# A minibinder against an HTH lacI-type domain-containing protein

The starting design is a 66-residue minibinder that lays a strand alongside a strand of its target, an HTH lacI-type domain-containing protein, and rests a helix on a neighbouring target helix. All structures and binding effects here come from computer models, and none is measured.

Target sequence: MVPVFSQEKIYGYDFEACGGCRTDCCRRDKPAVRPACINDWRNGKITLDNIAKELGVSKSTVSRALSGKGRIGEATRQKIQAYAREQGIWQEKKQKEDPVRTENIAVVIPMDAYSTNVPFFQECLLGISEMATMLRYNVLITIGTPNDISNVQRLVEKKQVDGIVLLRDLEHDRLLQYLTEIHFPAGLSGTCDYEEIIQVDIDNKAASNSLVSLLIGQGYRRFAMLFGEMSFRVNQKRCQGCYDALDKYGLSRAHQLCYSDFDNTELLNSIISDMFAGKVECIICGDDVICTKVMSALQAEGYRIPRDISIASLYNSANLNCFSPAVTAISVSARQVGNVVGRQLINSLRGEAYNAKTNLGYEILLRKSTGKMYPV

Starting design: MTPTDEQLRKVLGPQLFEALIAAYRAHGLDRIQVPPESAEAFIEALEEAKRSGSSVELRFRFPPAR

This is the structural model for those sequences.
């Protein structure tokens, strides 16, 4: 006989067997290996949509009736529950409570070869941590790779966190797909196609368009553009923005050099040689990491900036201010990105008002690495 | 004190000024924005660059697109 609980916290009873549903984990008949309560993830059988259509109610009404949460008329609730019981896909739980909150969120750090040397991730993590502290949440750090999401799966399955924050916008991201499929609260520093993921970024396409337009306004006509992995949506948007500016000013794409998926410094000397042979006037680096490598290679070979060639970056970091000359760049507050994504996620977890998508402002820093006679 | 468009056009040159205005219009603004906390320093930097030919950093803030 299971005693009557005096505590409100029936942790794990409702979630471990049934996504979003409460379980009867207090029952004496405890450890049946029961697969029956994963109905939120059983596509191709009876779905919430199917029940809603059959009974002439909204999908959200069905969800409220089966979860026991939210406002619903008693007659409507009983009708939906009776139908679901008849179909063998639902059973009333003895006690329905909200999930126990851990007051933890996890931030997933990319394990790619350059992740620990990318200033954006460090500043964004600090921004998330500042906001979480203010809102009395703890931050757990875990590491993810595109091909192995098991670290995050363990955190979710063991109920160690209430939500997950991702720091990169990989196309076809397996972790975003997983979190979306199980309806786990998540935020992204970036953009993705999953509308239920909280997303915070600048408009990188517009920002890249603006910077290149200003460079054209400084008199540059022949560019070399270097982008990282095109599987990252940010690099796609930056590339699109650059070409949008070239098109707007009637500059032929055939007269520009473009290198994508740049990840090998051993080719950099040949790329620089191609730039000079092609009479490139300005190099556009897709981010600060690329810009640091190119700037270092140019200066090690004795080239003068901007006198021999100009350079700009589509993302600023502290290193770019430390060069002589300092590098023209798009400046984004990664700290603010982290603050905002952390706040929106925690507000969502608390049932408070939040923005699913937030578009932030940015700055363009015109520095001495561009401008043939700066200022004109 | 905020620089006028005429002052900015003179210092930046007409091609850069027009590109900057077009960029701000793409973000729903009809004037070049100077951060309020640095407006006086921005004017001083423009005047110093004009007087000495030395380069200074210029910051242009863009709001979220409309």
């Amino acid at each position: 006989m299971v005693p009557v609980f005096s505590q409100e916290k029936i942790y794990g009873y409702d979630f471990e067997a049934c996504g979003g549903c409460r379980t009867d984990c207090c029952r004496r008949d405890k450890p049946a290996v029961r697969p029956a309560c994963i109905n939120d993830w059983r596509n191709g059988k009876i779905t919430l949509d199917n029940i809603a259509k059959e009974l002439g109610v909204s999908k959200s009404t069905v969800s409220r009736a089966l979860s026991g949460k939210g406002r619903i008329g008693e007659a409507t609730r009983q009708k939906i529950q009776a139908y679901a019981r008849e179909q063998g896909i639902w059973q009333e739980k003895k006690q329905k409570e909200d999930p126990v909150r851990t007051e933890n969120i996890a931030v997933v750090i990319p394990m790619d070869a350059y992740s620990t040397n990318v200033p954006f991730f460090q500043e964004c993590l600090l921004g998330i941590s500042e906001m979480a502290t203010m809102l009395r949440y703890n931050v757990l750090i875990t590491i993810g790779t595109p091909n192995d999401i098991s670290n995050v799966q363990r955190l979710v399955e063991k109920k160690q966190v209430d939500g997950i924050v991702l720091l990169r916008d990989l196309e076809h991201d397996r972790l975003l797909q997983y979190l979306t499929e199980i309806h786990f609260p998540a935020g992204l520093s970036g953009t993705c196609d999953y509308e239920e993921i909280i997303q915070v970024d600048i408009d990188n396409k517009a920002a890249s368009n603006s910077l290149v337009s200003l460079l054209i306004g400084q008199g540059y006509r022949r560019f070399a553009m270097l982008f990282g992995e095109m599987s990252f949506r940010v690099n796609q948007k930056r590339c699109q923005g650059c070409y949008d500016a070239l098109d707007k000013y009637g500059l032929s794409r055939a007269h520009q050099l473009c290198y994508s998926d740049f990840d090998n410094t051993e080719l950099l000397n040949s790329i620089i040689s191609d730039m000079f042979a092609g009479k490139v006037e300005c190099i556009i680096c897709g981010d600060d990491v690329i810009c640091t490598k190119v700037m270092s290679a140019l200066q090690a070979e004795g080239y003068r900036i901007p006198r021999d060639i100009s350079i700009a970056s589509l993302y600023n970091s502290a290193n770019l201010n430390c060069f002589s000359p300092a590098v023209t760049a798009i400046s984004v507050s990664a700290r603010q990105v982290g603050n905002v994504v952390g706040r929106q996620l925690i507000n969502s977890l608390r049932g408070e008002a939040y923005n699913a998508k937030t578009n932030l402002g940015y700055e363009i820093l015109l520095r001495k690495s561009t401008g043939k006679m700066y200022p004109v | 004190m905020t620089p006028t468009d005429e002052q900015l056009r003179k210092v930046l040159g007409p091609q850069l000024f027009e590109a900057l205005i077009a960029a701000y219009r793409a973000h729903g603004l009809d004037r070049i924005q100077v951060p309020p906390e640095s407006a006086e320093a921005f004017i001083e930097a423009l005047e110093e660059a004009k007087r000495s030919g030395s380069s200074v950093e210029l910051r242009f803030r863009f709001p979220p697109a409309r």

The binder's L58, F60 and F62 form backbone hydrogen bonds with the target's L366, I364 and Y362, respectively. Between them, binder R59 and R61 make salt bridges with target E363. At the ends of the strand, binder E57 pairs with target R367, and binder P64 lies against target N359, L360 and G361.

On the binder's second helix, L16, A19 and L20 gather around target L214, and the L16 backbone hydrogen-bonds to target G217. Farther along, binder A23 touches target S210, and binder H27 hydrogen-bonds to target Y362.

Every swap is in the binder. Each variant is built on and compared with the incumbent, the best design so far.

## 1. P35S and L58A

Together, P35S and L58A leave predicted binding essentially unchanged. Loop position 35 has no stable target contact with either residue. In the strand, A58 keeps the hydrogen bond to target L366, which needs only backbone atoms. The binder moves, gaining contacts such as F60 with target L214 but losing the E57 salt bridge and A19's contact with L214. These changes may offset one another. Neither swap is kept.

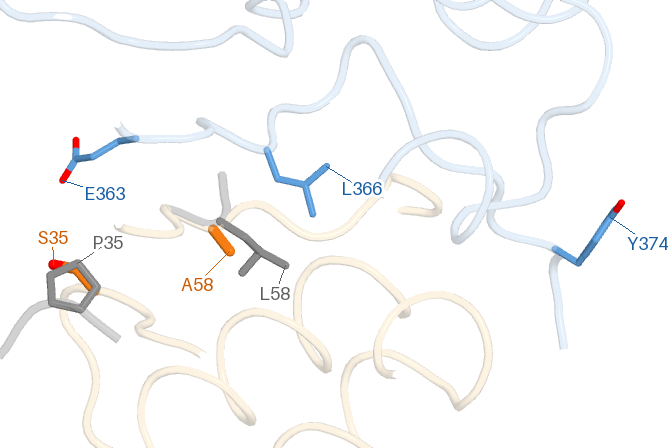
L58A and P35S with target E363, L366 and Y374, showing old side chains in gray, new ones in orange and target residues in blue. Each close-up shows one of several predicted models, with close polar atoms joined by dashes; a bond that most other predictions lack is treated as absent in the text.

## 2. P63R

P63R is predicted to weaken binding. Proline and arginine alike only graze target G361, so direct contacts do not explain the result. The binder does change position, and proline's rigidity may help hold the loop that follows the strand. P63 stays.

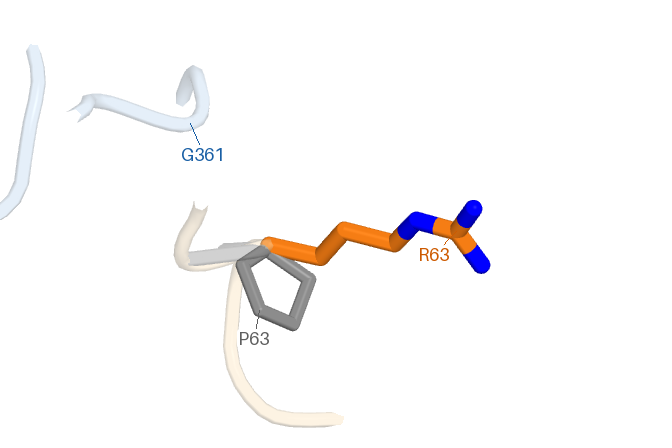
P63R beside target G361.

## 3. L12K

The L12K variant ranks far worse. L12, in the binder's first helix, has no consistent contact with the target, yet with lysine there the binder can no longer be placed reliably. One possibility is that the leucine supports the binder's own fold, a role poorly suited to a charged side chain. The swap is dropped.

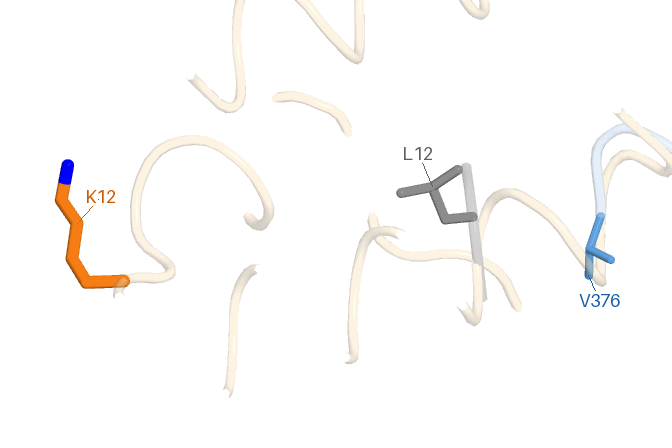
L12K near target V376, with the variant overlaid on the earlier design's pose.

## 4. K10L and A23S

Combining K10L with A23S has no clear predicted effect. Position 10, in the first helix, stays off the interface, and the similarly small S23 touches target S210 as alanine did. Binder F62 also reaches S210, but the second helix loses contacts with target L214 and G217, and binder E37 approaches the like-charged target E363. The incumbent stands.

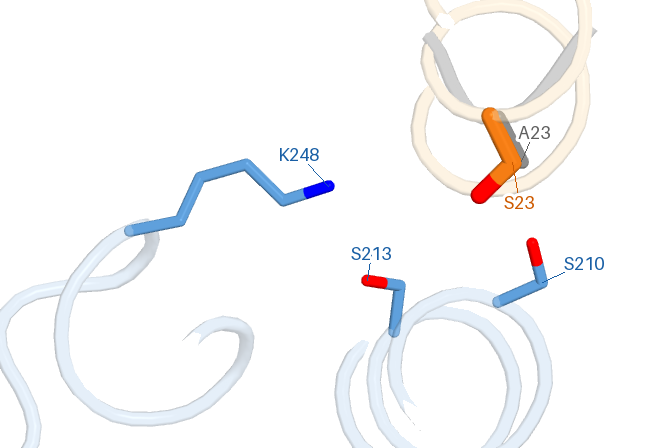
A23S with target S210, S213 and K248.

## 5. S55A

S55A ranks level with the incumbent. Alanine rests against target K368 just as serine does, suggesting that the hydroxyl at this loop position contributes little. A new hydrogen bond from the backbone of binder G53 to K368 brings no evident gain, and S55 is retained.

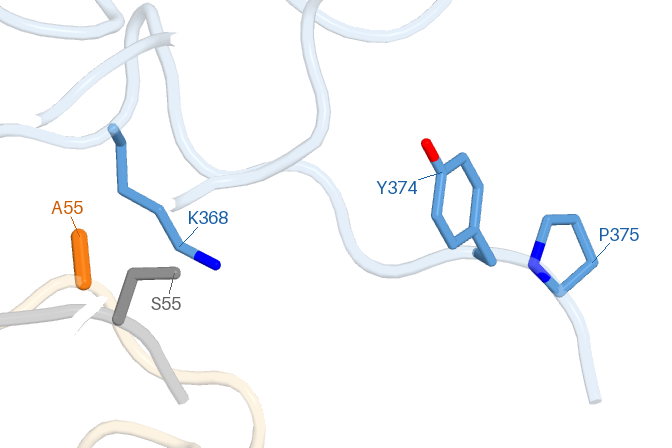
S55A with target K368, Y374 and P375.

## 6. E57D

E57D is predicted to strengthen binding. In the loop leading into the binder's strand, the shorter aspartate still touches target R367 but loses glutamate's salt bridge to it. Meanwhile, binder L58 and R59 gain close contact with target L366 and E363, respectively. A shorter side chain may let the strand settle more snugly, outweighing the lost charge pair. This variant becomes the incumbent.

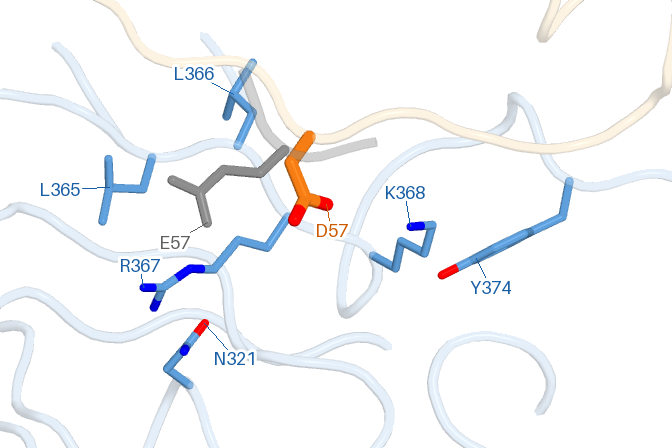
E57D among target N321, L365, L366, R367, K368 and Y374.

## 7. L46F and F62Y

With L46F and F62Y, the design is expected to be a much weaker binder. Position 46, in the third helix, now reaches target Y374. Y62 keeps phenylalanine's strand contacts and adds target S210, while binder D57 forms a salt bridge with target R367.

However, the binder shifts, and its second helix loses contacts with target L214 and G217, including the L16 backbone hydrogen bond. The larger side chains may lever that helix out of place, though their separate effects are unknown. Both swaps are discarded.

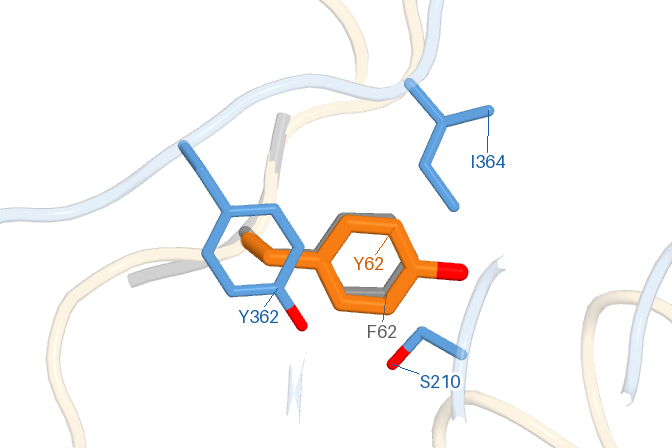
F62Y with target S210, Y362 and I364.

## 8. L16F and R59V

The variant carrying L16F and R59V is a better predicted binder. As the binder repositions, F16 keeps leucine's contacts with target L214 and Q218 and its backbone hydrogen bond to G217. It also presses against G217 and reaches target L366, so the larger nonpolar ring plausibly fills the space between the target's helix and strand more fully.

V59 gives up the salt bridge with target E363 but still touches E363 and L365, and valine's branched shape generally suits a strand. Neither swap can be credited alone. Both join E57D in the new incumbent.

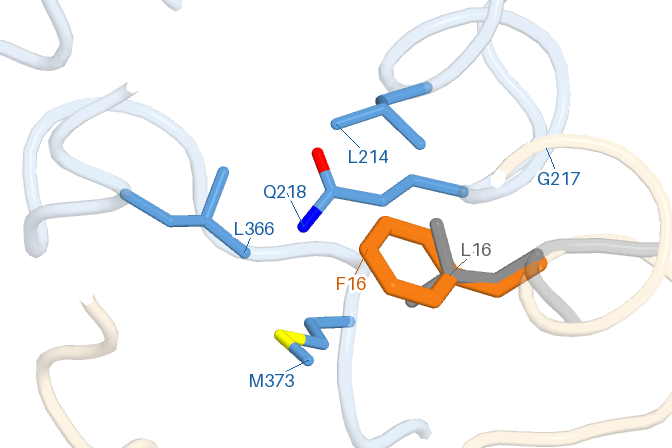
L16F with target L214, G217, Q218, L366 and M373, with the old binder overlaid on the new pose.

## 9. A26E and S55T

Predicted binding holds about steady with A26E and S55T. Position 26, on the second helix, goes from no lasting contact to a salt bridge with target K248. Whereas S55 only brushes target K368 in the incumbent, T55 meets target G371, and in the altered pose binder F62 touches target S210. The new salt bridge may add little because water competes for such charges. Neither swap is carried forward.

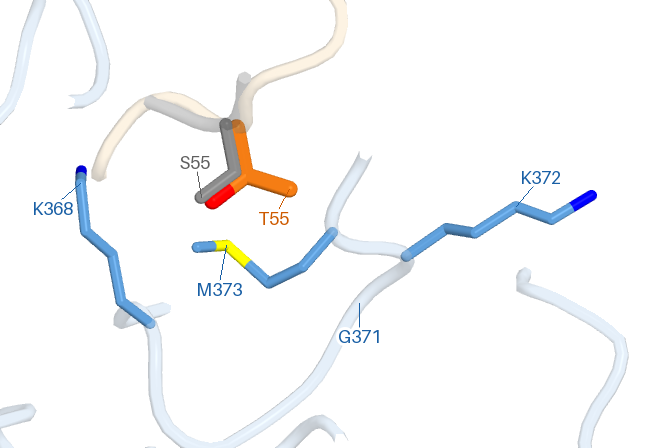
S55T with target K368, G371, K372 and M373, with the old binder overlaid on the new pose.

## 10. H27R

The predicted effect of H27R is strongly negative. Arginine still lies against target Y362 but lacks histidine's hydrogen bond to it. The binder moves, and its A23 loses touch with target S210. Histidine's compact ring probably places a hydrogen-bonding atom where the long, flexible arginine cannot, anchoring this end of the helix. H27 stays.

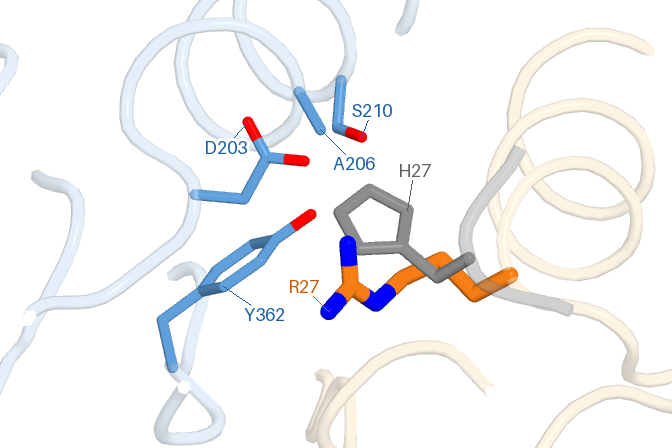
H27R with target D203, A206, S210 and Y362.

## 11. F16Y and L29F

F16Y paired with L29F gives a much poorer predicted binder. In a changed pose, Y16 still touches target L214 and Q218 and picks up M373, but it loses L366 and G217, including the backbone hydrogen bond. The added hydroxyl may fit badly in this largely nonpolar space. Loop position 29 stays clear of the target, although an effect of L29F on the binder's fold cannot be excluded. The incumbent is unchanged.

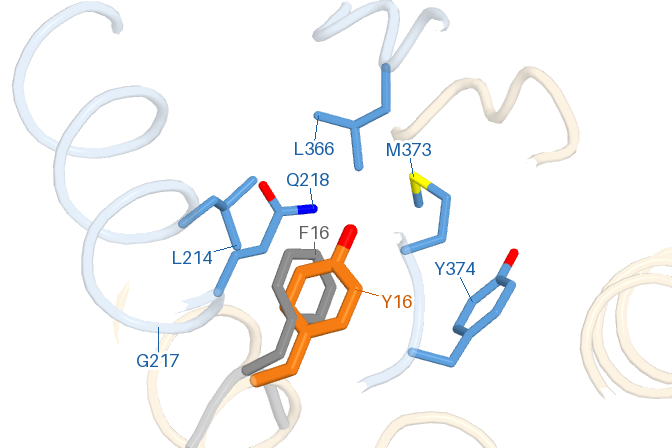
F16Y with target L214, G217, Q218, L366, M373 and Y374.

## 12. S55T

On its own, S55T ranks on a par with the incumbent. The binder's placement changes, but threonine, like serine, only skims target K368. Taken with S55A, this suggests that the loop tolerates various small side chains here. The swap is not kept.

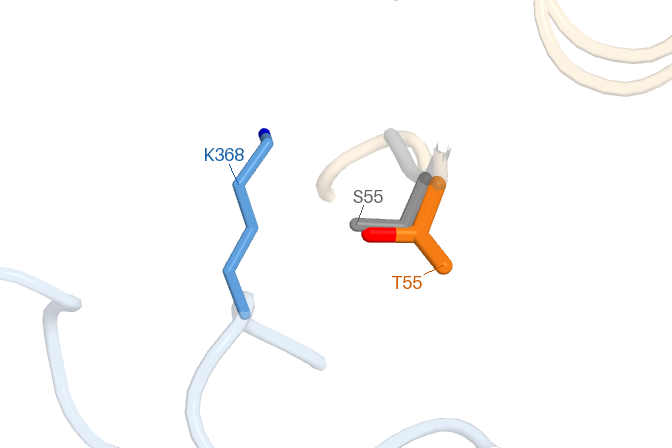
S55T beside target K368, with the old binder overlaid on the new pose.

## 13. A19T and P64Y

A19T with P64Y is predicted to weaken binding. On the second helix, T19 adds target S213, G217 and Y249 to alanine's contact with L214. Beyond the strand, Y64 keeps target N359 but loses L360 and G361, and the binder shifts. Losing proline's close fit could be the cost, as could placing threonine, a poor helix former, in a helix. Both swaps are dropped.

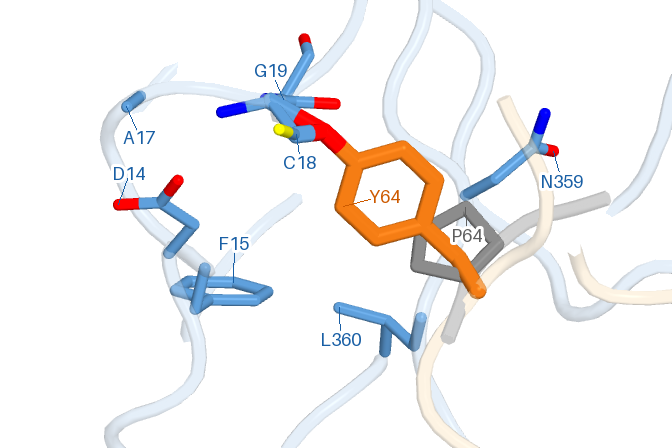
P64Y with target D14, F15, A17, C18, G19, N359 and L360.

## The final design

The best design overall is variant 8, carrying L16F, E57D and R59V. It ranks better than the start, and its interface is modelled with confidence. Here binder D57 forms a salt bridge with target K368, and binder R61 keeps its bridge to target E363.

Final sequence: MTPTDEQLRKVLGPQFFEALIAAYRAHGLDRIQVPPESAEAFIEALEEAKRSGSSVDLVFRFPPAR

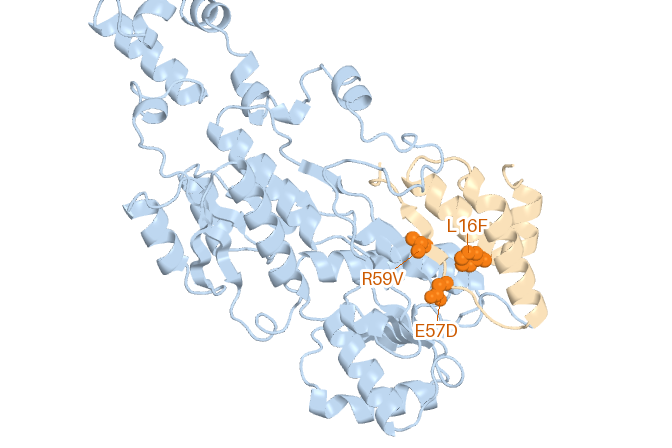
The final complex, with the target in pale blue, the binder in pale orange and side chains that differ from the start as orange spheres.

## What this target wants

The predictions favor a binder strand whose positions 58, 60 and 62 pair with the target backbone from L366 to Y362, with phenylalanines at 60 and 62 covering nonpolar target residues. They favor a short acidic residue at binder position 57 and accept valine at 59, with R61 still serving target E363.

On the binder's helix, they favor a large nonpolar side chain at 16, between target L214 and L366, with its backbone bonded to target G217. Small residues at 19 and 23 and leucine at 20 complete that face, while histidine at 27 hydrogen-bonds to target Y362. Position 55 tolerates the small residues tried.

The swaps to avoid are L12K, H27R and P63R. Tyrosine at binder position 16, 62 or 64 is also suspect, though each appears only alongside another swap. Extra contacts or salt bridges do not reliably improve predicted binding, particularly when existing helix or loop contacts are lost in exchange.